Interviewer: Which surface does this small helical binder cover on its target, a putative O-antigen related protein from Lentisphaera araneosa?

The target sequence is MYMNKLILIFLCSFTLSTISAEKIQTIVACVGDSITWGMTIKNRSENSYPKQLGLLLGESYHIRNYGSNGATCIRSTPENTRYIKRPVYDASLKASADIVVIMLGANDSKPFHWDKTAYLADYSKLIKDYRKVNSKAKIYLCLPVSSFTQLLGPWDCNEGNLSMARILLKQLAKEQDCELIDTFSPLANEKYFSPDGVHPNKLGATQIAQTVYRHIKLND

The starting binder is MSELMKKAFKIDSALDELIEAVQESSDDDDDDSEEIIEKIQKAKRAVKKLMNVIYLIEKAEKAEKS

Folding the sequences together gives this model.
């Protein structure tokens, strides 16, 4: 009786077919600073905005958090502050992501760092970097969130400079054919921020994730 | 940047590294980790206020000497 051999051959064929039929995931690279990394967010591994975005998008998407604390988009700031000098920059390129979500500007806004010409130029270079490794990548530019800090020194996030950054990014999105995400307006309230007035709390991270999610789904 | 300001900046950077280390070591909801981070954030605010004072004093001194 060959029934057991037929069942075994069928199971082996089914198993091999199942193994070789891997799910194809859309890779989403979340590029940014401490706001992307999830600094000060309670239970960061579950509540950072990239993690929450991944839960909203579901199993067809693979989210990678490439946030780096203190990072600037500007490439002429002190060397240890530059996003392009951080290990996650190299990792974000190697991922060859299908979707790149960029949120950089909070640290650039510090008066010690701020240079609007450099911000525009270096942000443009960063966009080109991701397109170079995947010419079909969909690139989303997030407007920097508010700063409610009471500290007005040269090393503090600066709302005036953040306002200029938002203007520049609106222009850049058109010029570079990128999608623009208004992550600023939904978070324009202190309740979304930790007591430092700079870093979003869990509620703020939820607002960022939901806003990004809606924009990604509009382009599905 | 003055030597005094360089030292203050290193302290502020080290407090960021400390927050990062706490958050990298915690996978679960941990009230002790939250309290530690809140205390570090308070220390960071104090250091930033100090840096702003140093900056203003040094700026005023340069203006008087020019």
């Amino acid at each position: 009786m060959y029934m057991n051999k037929l069942i075994l051959i069928f199971l082996c064929s089914f198993t091999l077919s199942t193994i070789s039929a891997e799910k194809i995931q859309t890779i989403v690279a979340c590029v940014g600073d401490s706001i992307t990394w999830g600094m000060t967010i309670k239970n960061r591994s579950e509540n950072s905005y990239p993690k929450q975005l991944g839960l909203l998008l579901g199993e067809s998407y693979h989210i990678r958090n490439y946030g780096s604390n203190g990072a600037t988009c500007i490439r002429s700031t002190p060397e240890n502050t530059r996003y392009i000098k951080r290990p996650v920059y190299d990792a974000s390129l190697k991922a060859s992501a299908d979707i790149v979500v960029i949120m950089l500007g909070a640290n650039d806004s510090k008066p010690f760092h701020w240079d609007k010409t450099a911000y525009l130029a270096d942000y443009s270079k960063l966009i080109k970097d991701y397109r170079k490794v995947n010419s079909k990548a969909k690139i989303y530019l997030c407007l920097p969130v508010s700063s409610f800090t009471q500290l007005l020194g040269p090393w503090d996030c600066n709302e005036g400079n953040l306002s200029m950054a938002r203007i520049l990014l609106k222009q850049l999105a058109k010029e570079q054919d990128c999608e623009l995400i208004d992550t600023f307006s939904p978070l324009a309230n202190e309740k979304y921020f930790s007591p430092d007035g700079v870093h979003p709390n869990k509620l703020g991270a939820t607002q960022i994730a939901q806003t990004v999610y809606r924009h990604i789904k509009l382009n599905d | 940047m003055s030597e005094l300001m360089k030292k203050a900046f290193k302290i502020d950077s080290a407090l960021d590294e400390l927050i990062e280390a706490v958050q990298e070591s915690s996978d679960d909801d941990d009230d002790d980790s939250e309290e530690i981070i809140e205390k570090i954030q308070k220390a960071k605010r104090a250091v930033k206020k100090l840096m702003n004072v140093i900056y203003l004093i040094e700026k005023a001194e340069k203006a008087e000497k020019s």

Designer: Mostly loops, with one patch around target Trp37, Met39 and Thr40 and another around Pro154 and Trp155. All structures and outcomes here are computed, and none is confirmed by experiment. Each mutant is compared with the reference, the best design so far.

Interviewer: Binder Glu20 and Glu24 both rest against target Trp37. True or false: serine in place of Glu20, with phenylalanine in place of Glu24, strengthens predicted binding.

Designer: False; it weakens. The binder shifts, Phe24 meets target Pro87, and Ser20 only grazes the surface. Both leave Trp37, and binder contacts with target Met39 disappear, which may explain the drop.

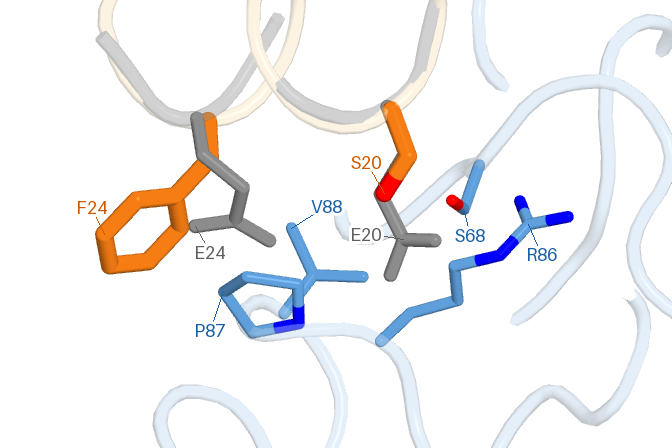
Serine and phenylalanine at binder positions 20 and 24 near target Arg86 and Pro87, with old side chains overlaid in gray, new ones orange and target residues blue. In every panel, a dashed line is a polar contact in that particular model; the text counts only contacts that most of the models share.

Interviewer: Binder Asp31 grazes target Lys42, and Met51 lies against Trp155. How should phenylalanine in place of Asp31, plus arginine in place of Met51, rank?

Designer: Far below the reference, with no reliable binding arrangement predicted. That leaves no new contacts to interpret, and either substitution could be responsible.

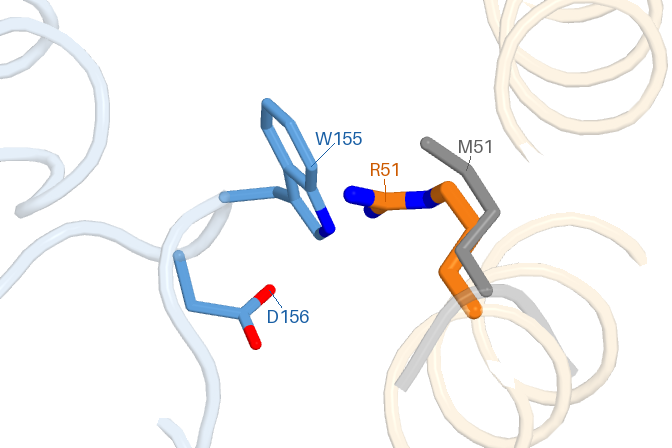
Arginine in place of binder Met51, with target Trp155 and Asp156.

Interviewer: Binder Glu17 has no stable contact, and Asp28 brushes target Asn43. Would glutamine in place of Glu17 and alanine in place of Asp28 tighten or loosen the grip?

Designer: Loosen it, the prediction says. Neither new residue holds the target, so the contacts offer little explanation.

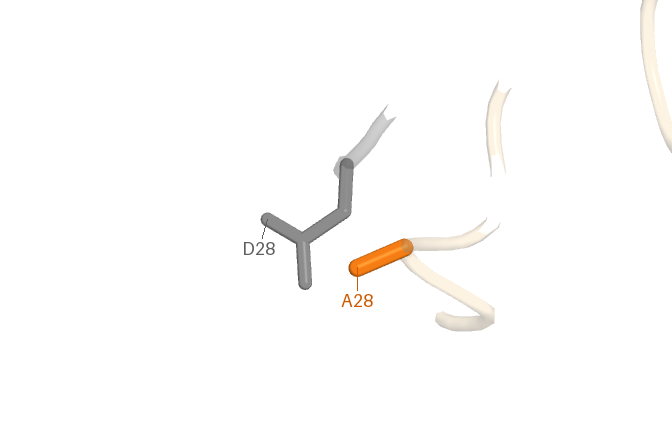
Alanine in place of binder Asp28, overlaid, with no target residue close enough to draw.

Interviewer: Binder Asp27 grazes target Asn43 and Ser45, Asp29 contacts Lys42, Gln41 hydrogen-bonds to Asp196, and Arg45 brushes Leu151. Would glycine in place of Asp27, glutamate in place of Asp29, arginine in place of Gln41 and tryptophan in place of Arg45 make the binder better?

Designer: Probably not; it looks far worse, and no dependable complex emerges. The larger side chains might crowd the interface, but the four substitutions cannot be separated.

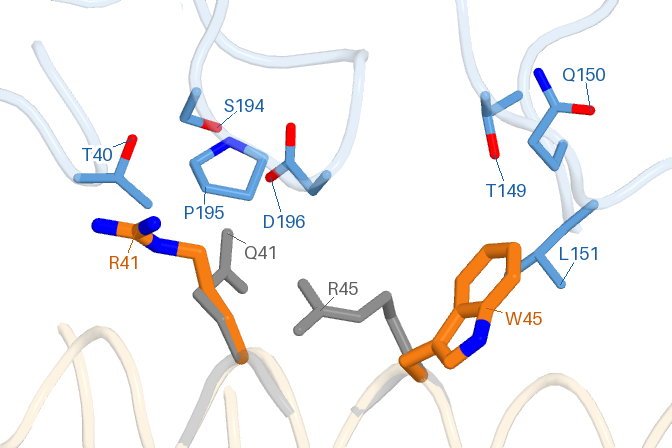
Arginine and tryptophan at binder positions 41 and 45, laid onto the reference pose near target Leu151 and Asp196.

Interviewer: Binder Gln23 touches target Trp37 and Met39 and hydrogen-bonds to the backbone of Gly38, Thr40 and Ile41. Estimate the effect on binding of tryptophan in place of Gln23, with isoleucine in place of the lightly touching Asp28.

Designer: It likely impairs binding. The binder shifts, Trp23 lies against target Trp37, Arg44 and Ser45, and Ile28 finds no partner. Tryptophan apparently cannot reproduce the bonds of glutamine's amide, which both donates and accepts hydrogen bonds.

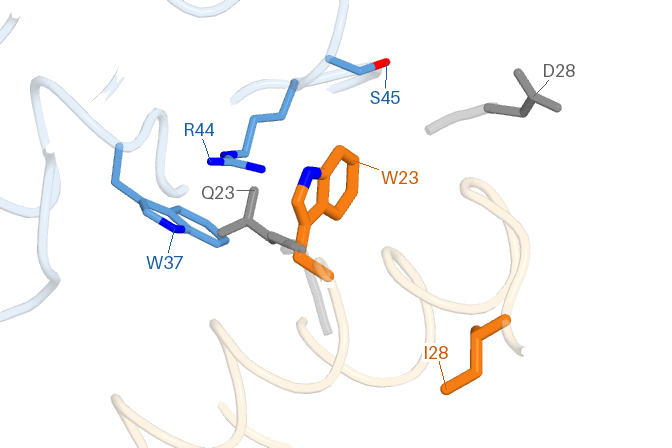
Tryptophan and isoleucine at binder positions 23 and 28, overlaid on the old residues, with target Trp37, Arg44 and Ser45.

Interviewer: Binder Asp16 only brushes target Met39. True or false: threonine in place of Asp16, leucine in place of Gln23, aspartate in place of Glu24 and tyrosine in place of Asp31 strengthen predicted binding.

Designer: False; it gets weaker. Thr16 reaches target Asn69, Asp24 forms a salt bridge with Arg44, and Tyr31 holds nothing. Leu23 keeps Trp37, but its side chain cannot hydrogen-bond, plausibly outweighing those gains.

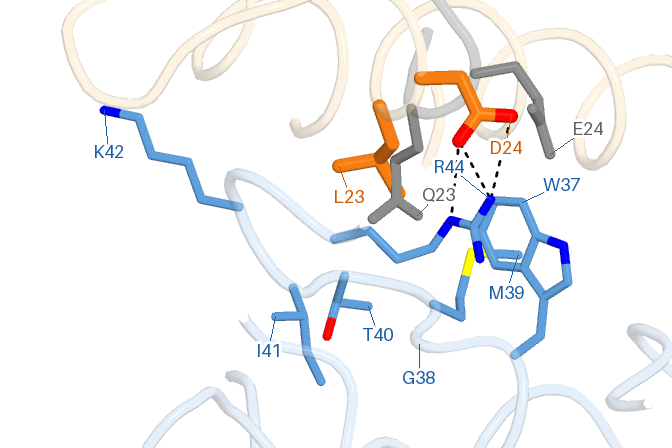
Leucine and aspartate at binder positions 23 and 24, beside the target stretch from Trp37 to Lys42, and Arg44.

Interviewer: Binder Phe9 contacts target Trp155, Ile19 contacts Met39, and Glu34 forms a salt bridge with Lys42. Where does a mutant rank with methionine in place of Phe9, phenylalanine in place of Ile19, alanine in place of Glu20 and arginine in place of Glu34?

Designer: Far below the reference in the prediction. Met9, Phe19 and Ala20 keep their target partners, but Arg34 loses Lys42. Repulsion between those positive charges may contribute.

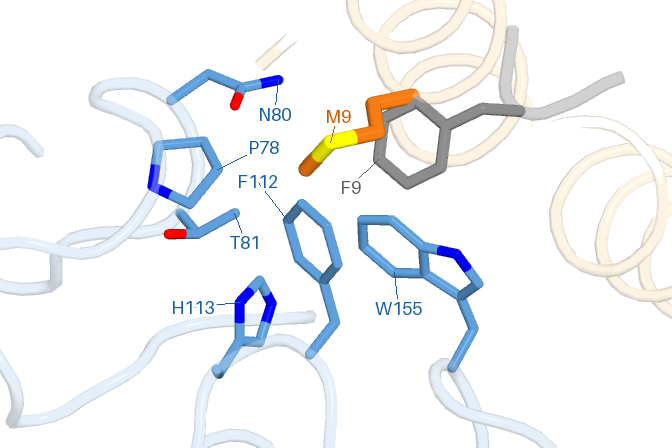
Methionine in place of binder Phe9, near target Pro78 and Trp155.

Interviewer: Binder Ser13 and Leu56 lack stable contacts. Lys48 touches target Leu151, bonds to the Trp155 backbone and pairs with Asp156, but sits near positive Lys110. Would aspartate in place of Ser13, glutamine in place of Glu34, alanine in place of Lys48 and tyrosine in place of Leu56 tighten or loosen the grip?

Designer: Tighten it, as modelled, so this becomes the reference. Asp13 hydrogen-bonds to target Asn80, Tyr56 lies against Pro154, and Gln34 still touches Lys42. Ala48 keeps only slight contact. Added contacts and relief of repulsion near Lys110 may together outweigh the lost salt bridges.

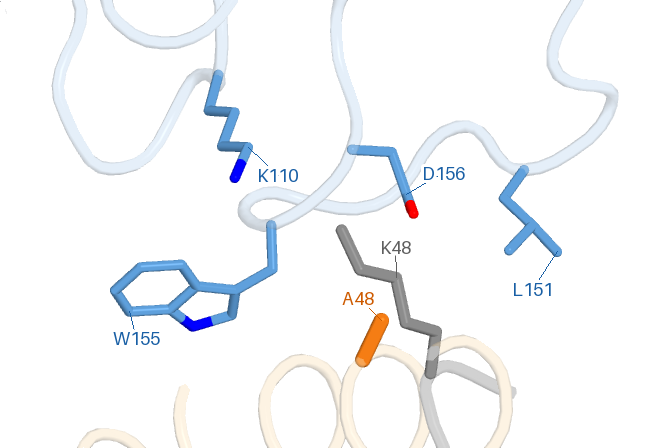
Alanine in place of binder Lys48, with target Lys110, Leu151, Trp155 and Asp156.

Interviewer: Binder Met5 rests on target Trp155. Would glutamine in place of Met5, glutamate in place of Asp13, alanine in place of Gln23 and glycine in place of Asp31 make a better binder?

Designer: Probably not; it looks worse. Gln5 only grazes target Trp155, Glu13 touches Asn80 without bonding, and Gly31 holds nothing. Ala23 loses the backbone bonds, again suggesting that glutamine matters there.

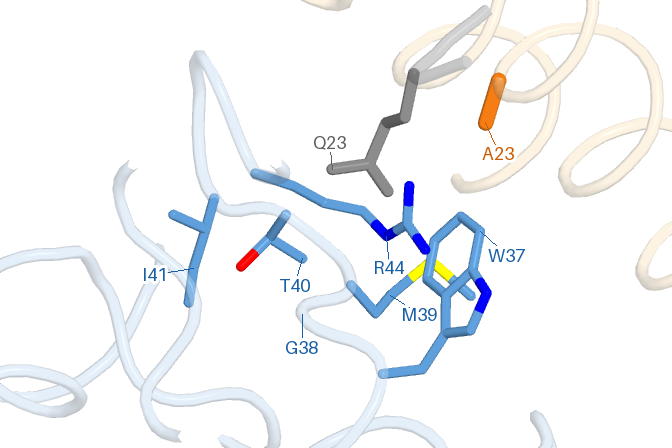
Alanine in place of binder Gln23, near target Trp37, Gly38, Thr40 and Ile41.

Interviewer: Binder Glu20 now also hydrogen-bonds to target Asn69, while Tyr55 lies against Phe112 and Pro154. Estimate how lysine in place of Glu20 and isoleucine in place of Tyr55 affect binding.

Designer: They likely impair it greatly; no trustworthy arrangement is predicted. Lysine reverses the charge and isoleucine removes a broad ring, and either could be costly.

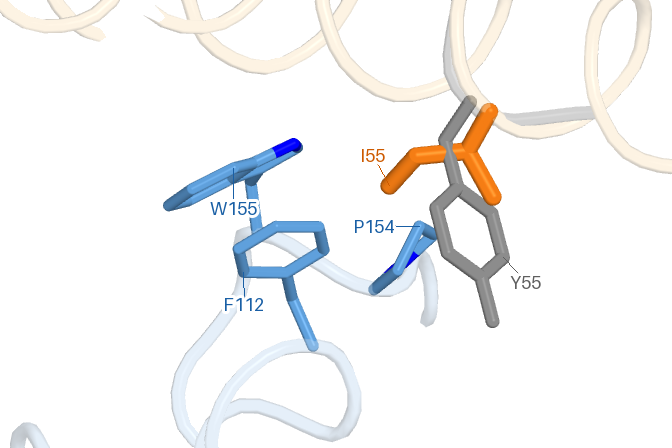
Isoleucine in place of binder Tyr55, laid onto the reference pose beside target Phe112, Pro154 and Trp155.

Interviewer: Binder Asp13 bonds to target Asn80, and Ile37 contacts Thr40. True or false: lysine in place of Asp13 and valine in place of Ile37 strengthen predicted binding.

Designer: True, and both carry forward. Val37 keeps target Thr40, while Lys13 loses the bond and approaches positive Arg86, so the local contacts don't explain the gain. A new salt bridge between binder Asp31 and target Lys42 may help.

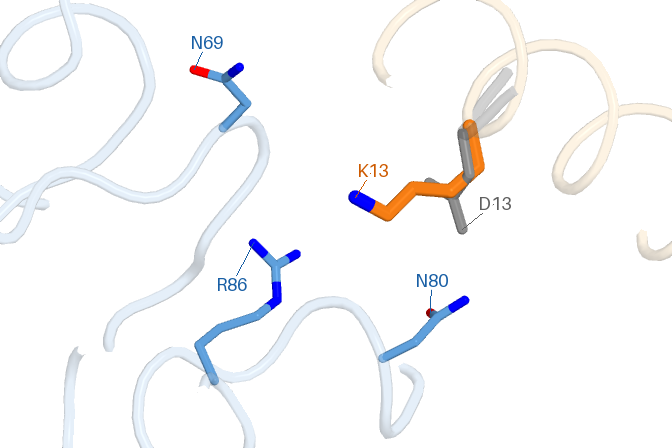
Lysine in place of binder Asp13, with target Asn69, Asn80 and Arg86.

Interviewer: Binder Phe9 now touches target Asn80, Thr81 and Trp155, and Gln41 touches Thr40 while bonding to Asp196. How should isoleucine in place of Phe9, plus methionine in place of Gln41, rank?

Designer: Above the reference in the prediction, so it takes over. Ile9 contacts target Pro78 and Trp155, and Met41 lies against Met39 and Thr40. Nonpolar packing seems to compensate for the lost Asp196 bond, though neither substitution is isolated.

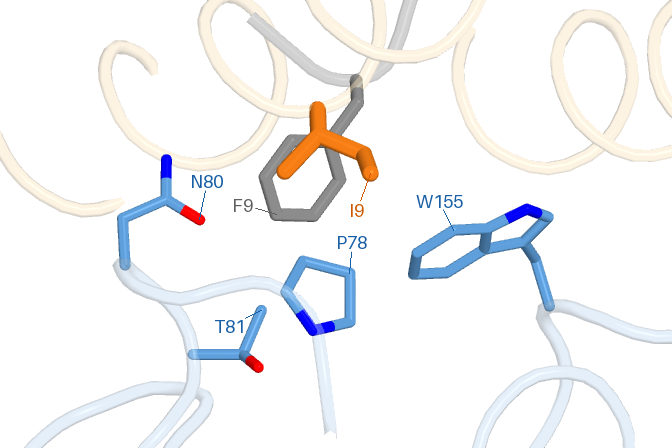
Isoleucine in place of binder Phe9, with target Pro78, Asn80, Thr81 and Trp155.

Interviewer: Binder Ile40 has no stable contact, and Tyr55 still covers target Phe112 and Pro154. Would leucine in place of Ile40 and histidine in place of Tyr55 tighten or loosen the grip?

Designer: Loosen it, by prediction. Leu40 also holds nothing, while His55 touches target Pro111 and Phe112 but leaves Pro154. Perhaps the smaller ring cannot span that patch.

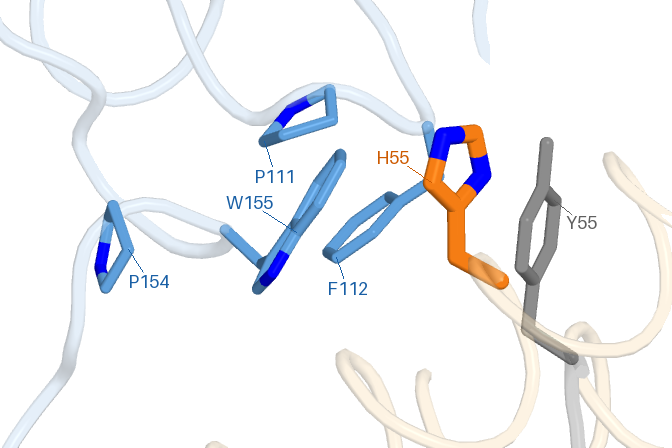
Histidine in place of binder Tyr55, with target Pro111, Phe112, Pro154 and Trp155.

Interviewer: Binder Asp16 now contacts target Met39 and Asn69, while Gln34 touches Lys42 and bonds to the Thr40 backbone. Would leucine in place of Asp16 and tyrosine in place of Gln34 improve the binder?

Designer: Probably not; it looks far worse. Leu16 keeps both partners, but Tyr34 retains only target Lys42. The missing backbone bond may matter, as may lost contacts between the binder's opening residues and target Pro78 and Asn80.

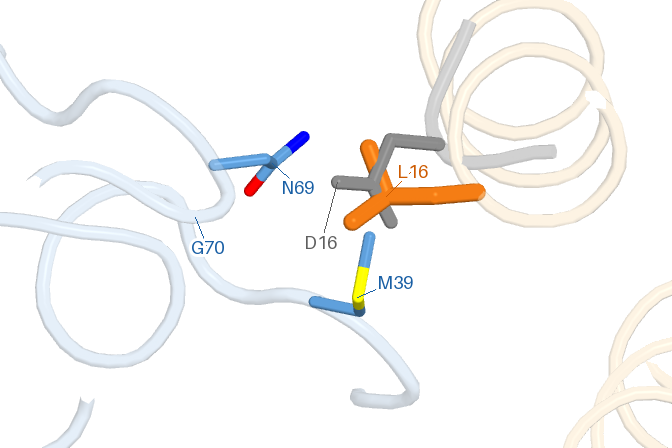
Leucine in place of binder Asp16, with target Met39, Asn69 and Gly70.

Interviewer: Binder Asp30 brushes target Lys42, and Met51 rests on Trp155. Estimate the effect on binding of alanine in place of Asp30 and glycine in place of Met51.

Designer: It likely maintains binding, and the reference stays. Ala30 loses contact and Gly51 only grazes target Trp155, but binder Ala8, Asp12 and Val47 now meet that ring, perhaps compensating.

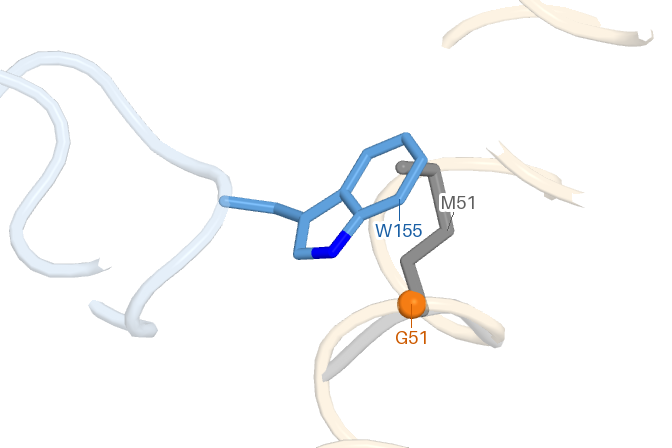
Glycine in place of binder Met51, beside target Trp155.

Interviewer: Which design comes out best overall?

Designer: The one carrying Ile9, Lys13, Gln34, Val37, Met41, Ala48 and Tyr56. It has a confidently modelled interface and is predicted to bind far better than the start.

Its sequence is MSELMKKAIKIDKALDELIEAVQESSDDDDDDSQEIVEKIMKAKRAVAKLMNVIYYIEKAEKAEKS

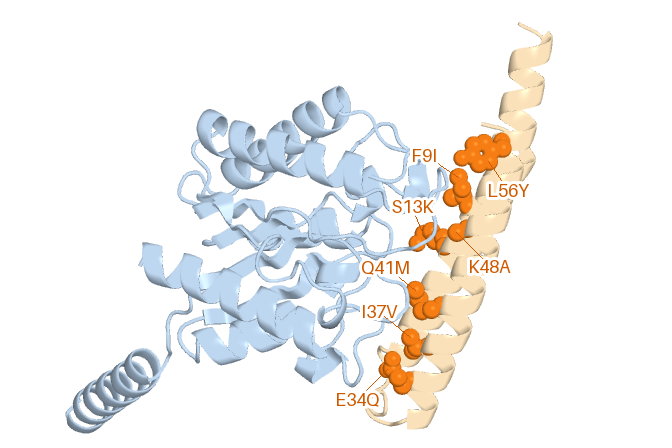
The final complex, with the target pale blue, the binder pale orange and side chains that differ from the start as orange spheres.

Interviewer: What does this target want from a binder?

Designer: The predictions favor hydrogen-bonding groups along the target backbone from Gly38 to Ile41, supplied by binder Gln23 and Gln34, with Glu20 and Glu24 against target Trp37. They favor nonpolar side chains at binder positions 19, 37 and 41 against target Met39 and Thr40, and at 5 and 9 against Trp155. Tyrosines at binder positions 55 and 56 cover target Pro154, while Met51 looks dispensable.

Since substitutions come in groups, the cautions are inferences: avoid replacing binder Gln23, shrinking Tyr55, or putting positive charge at 20 or 34. A salt bridge alone seems a poor reason to keep a residue, since the predictions favor a design that gives up those of binder Glu34 and Lys48.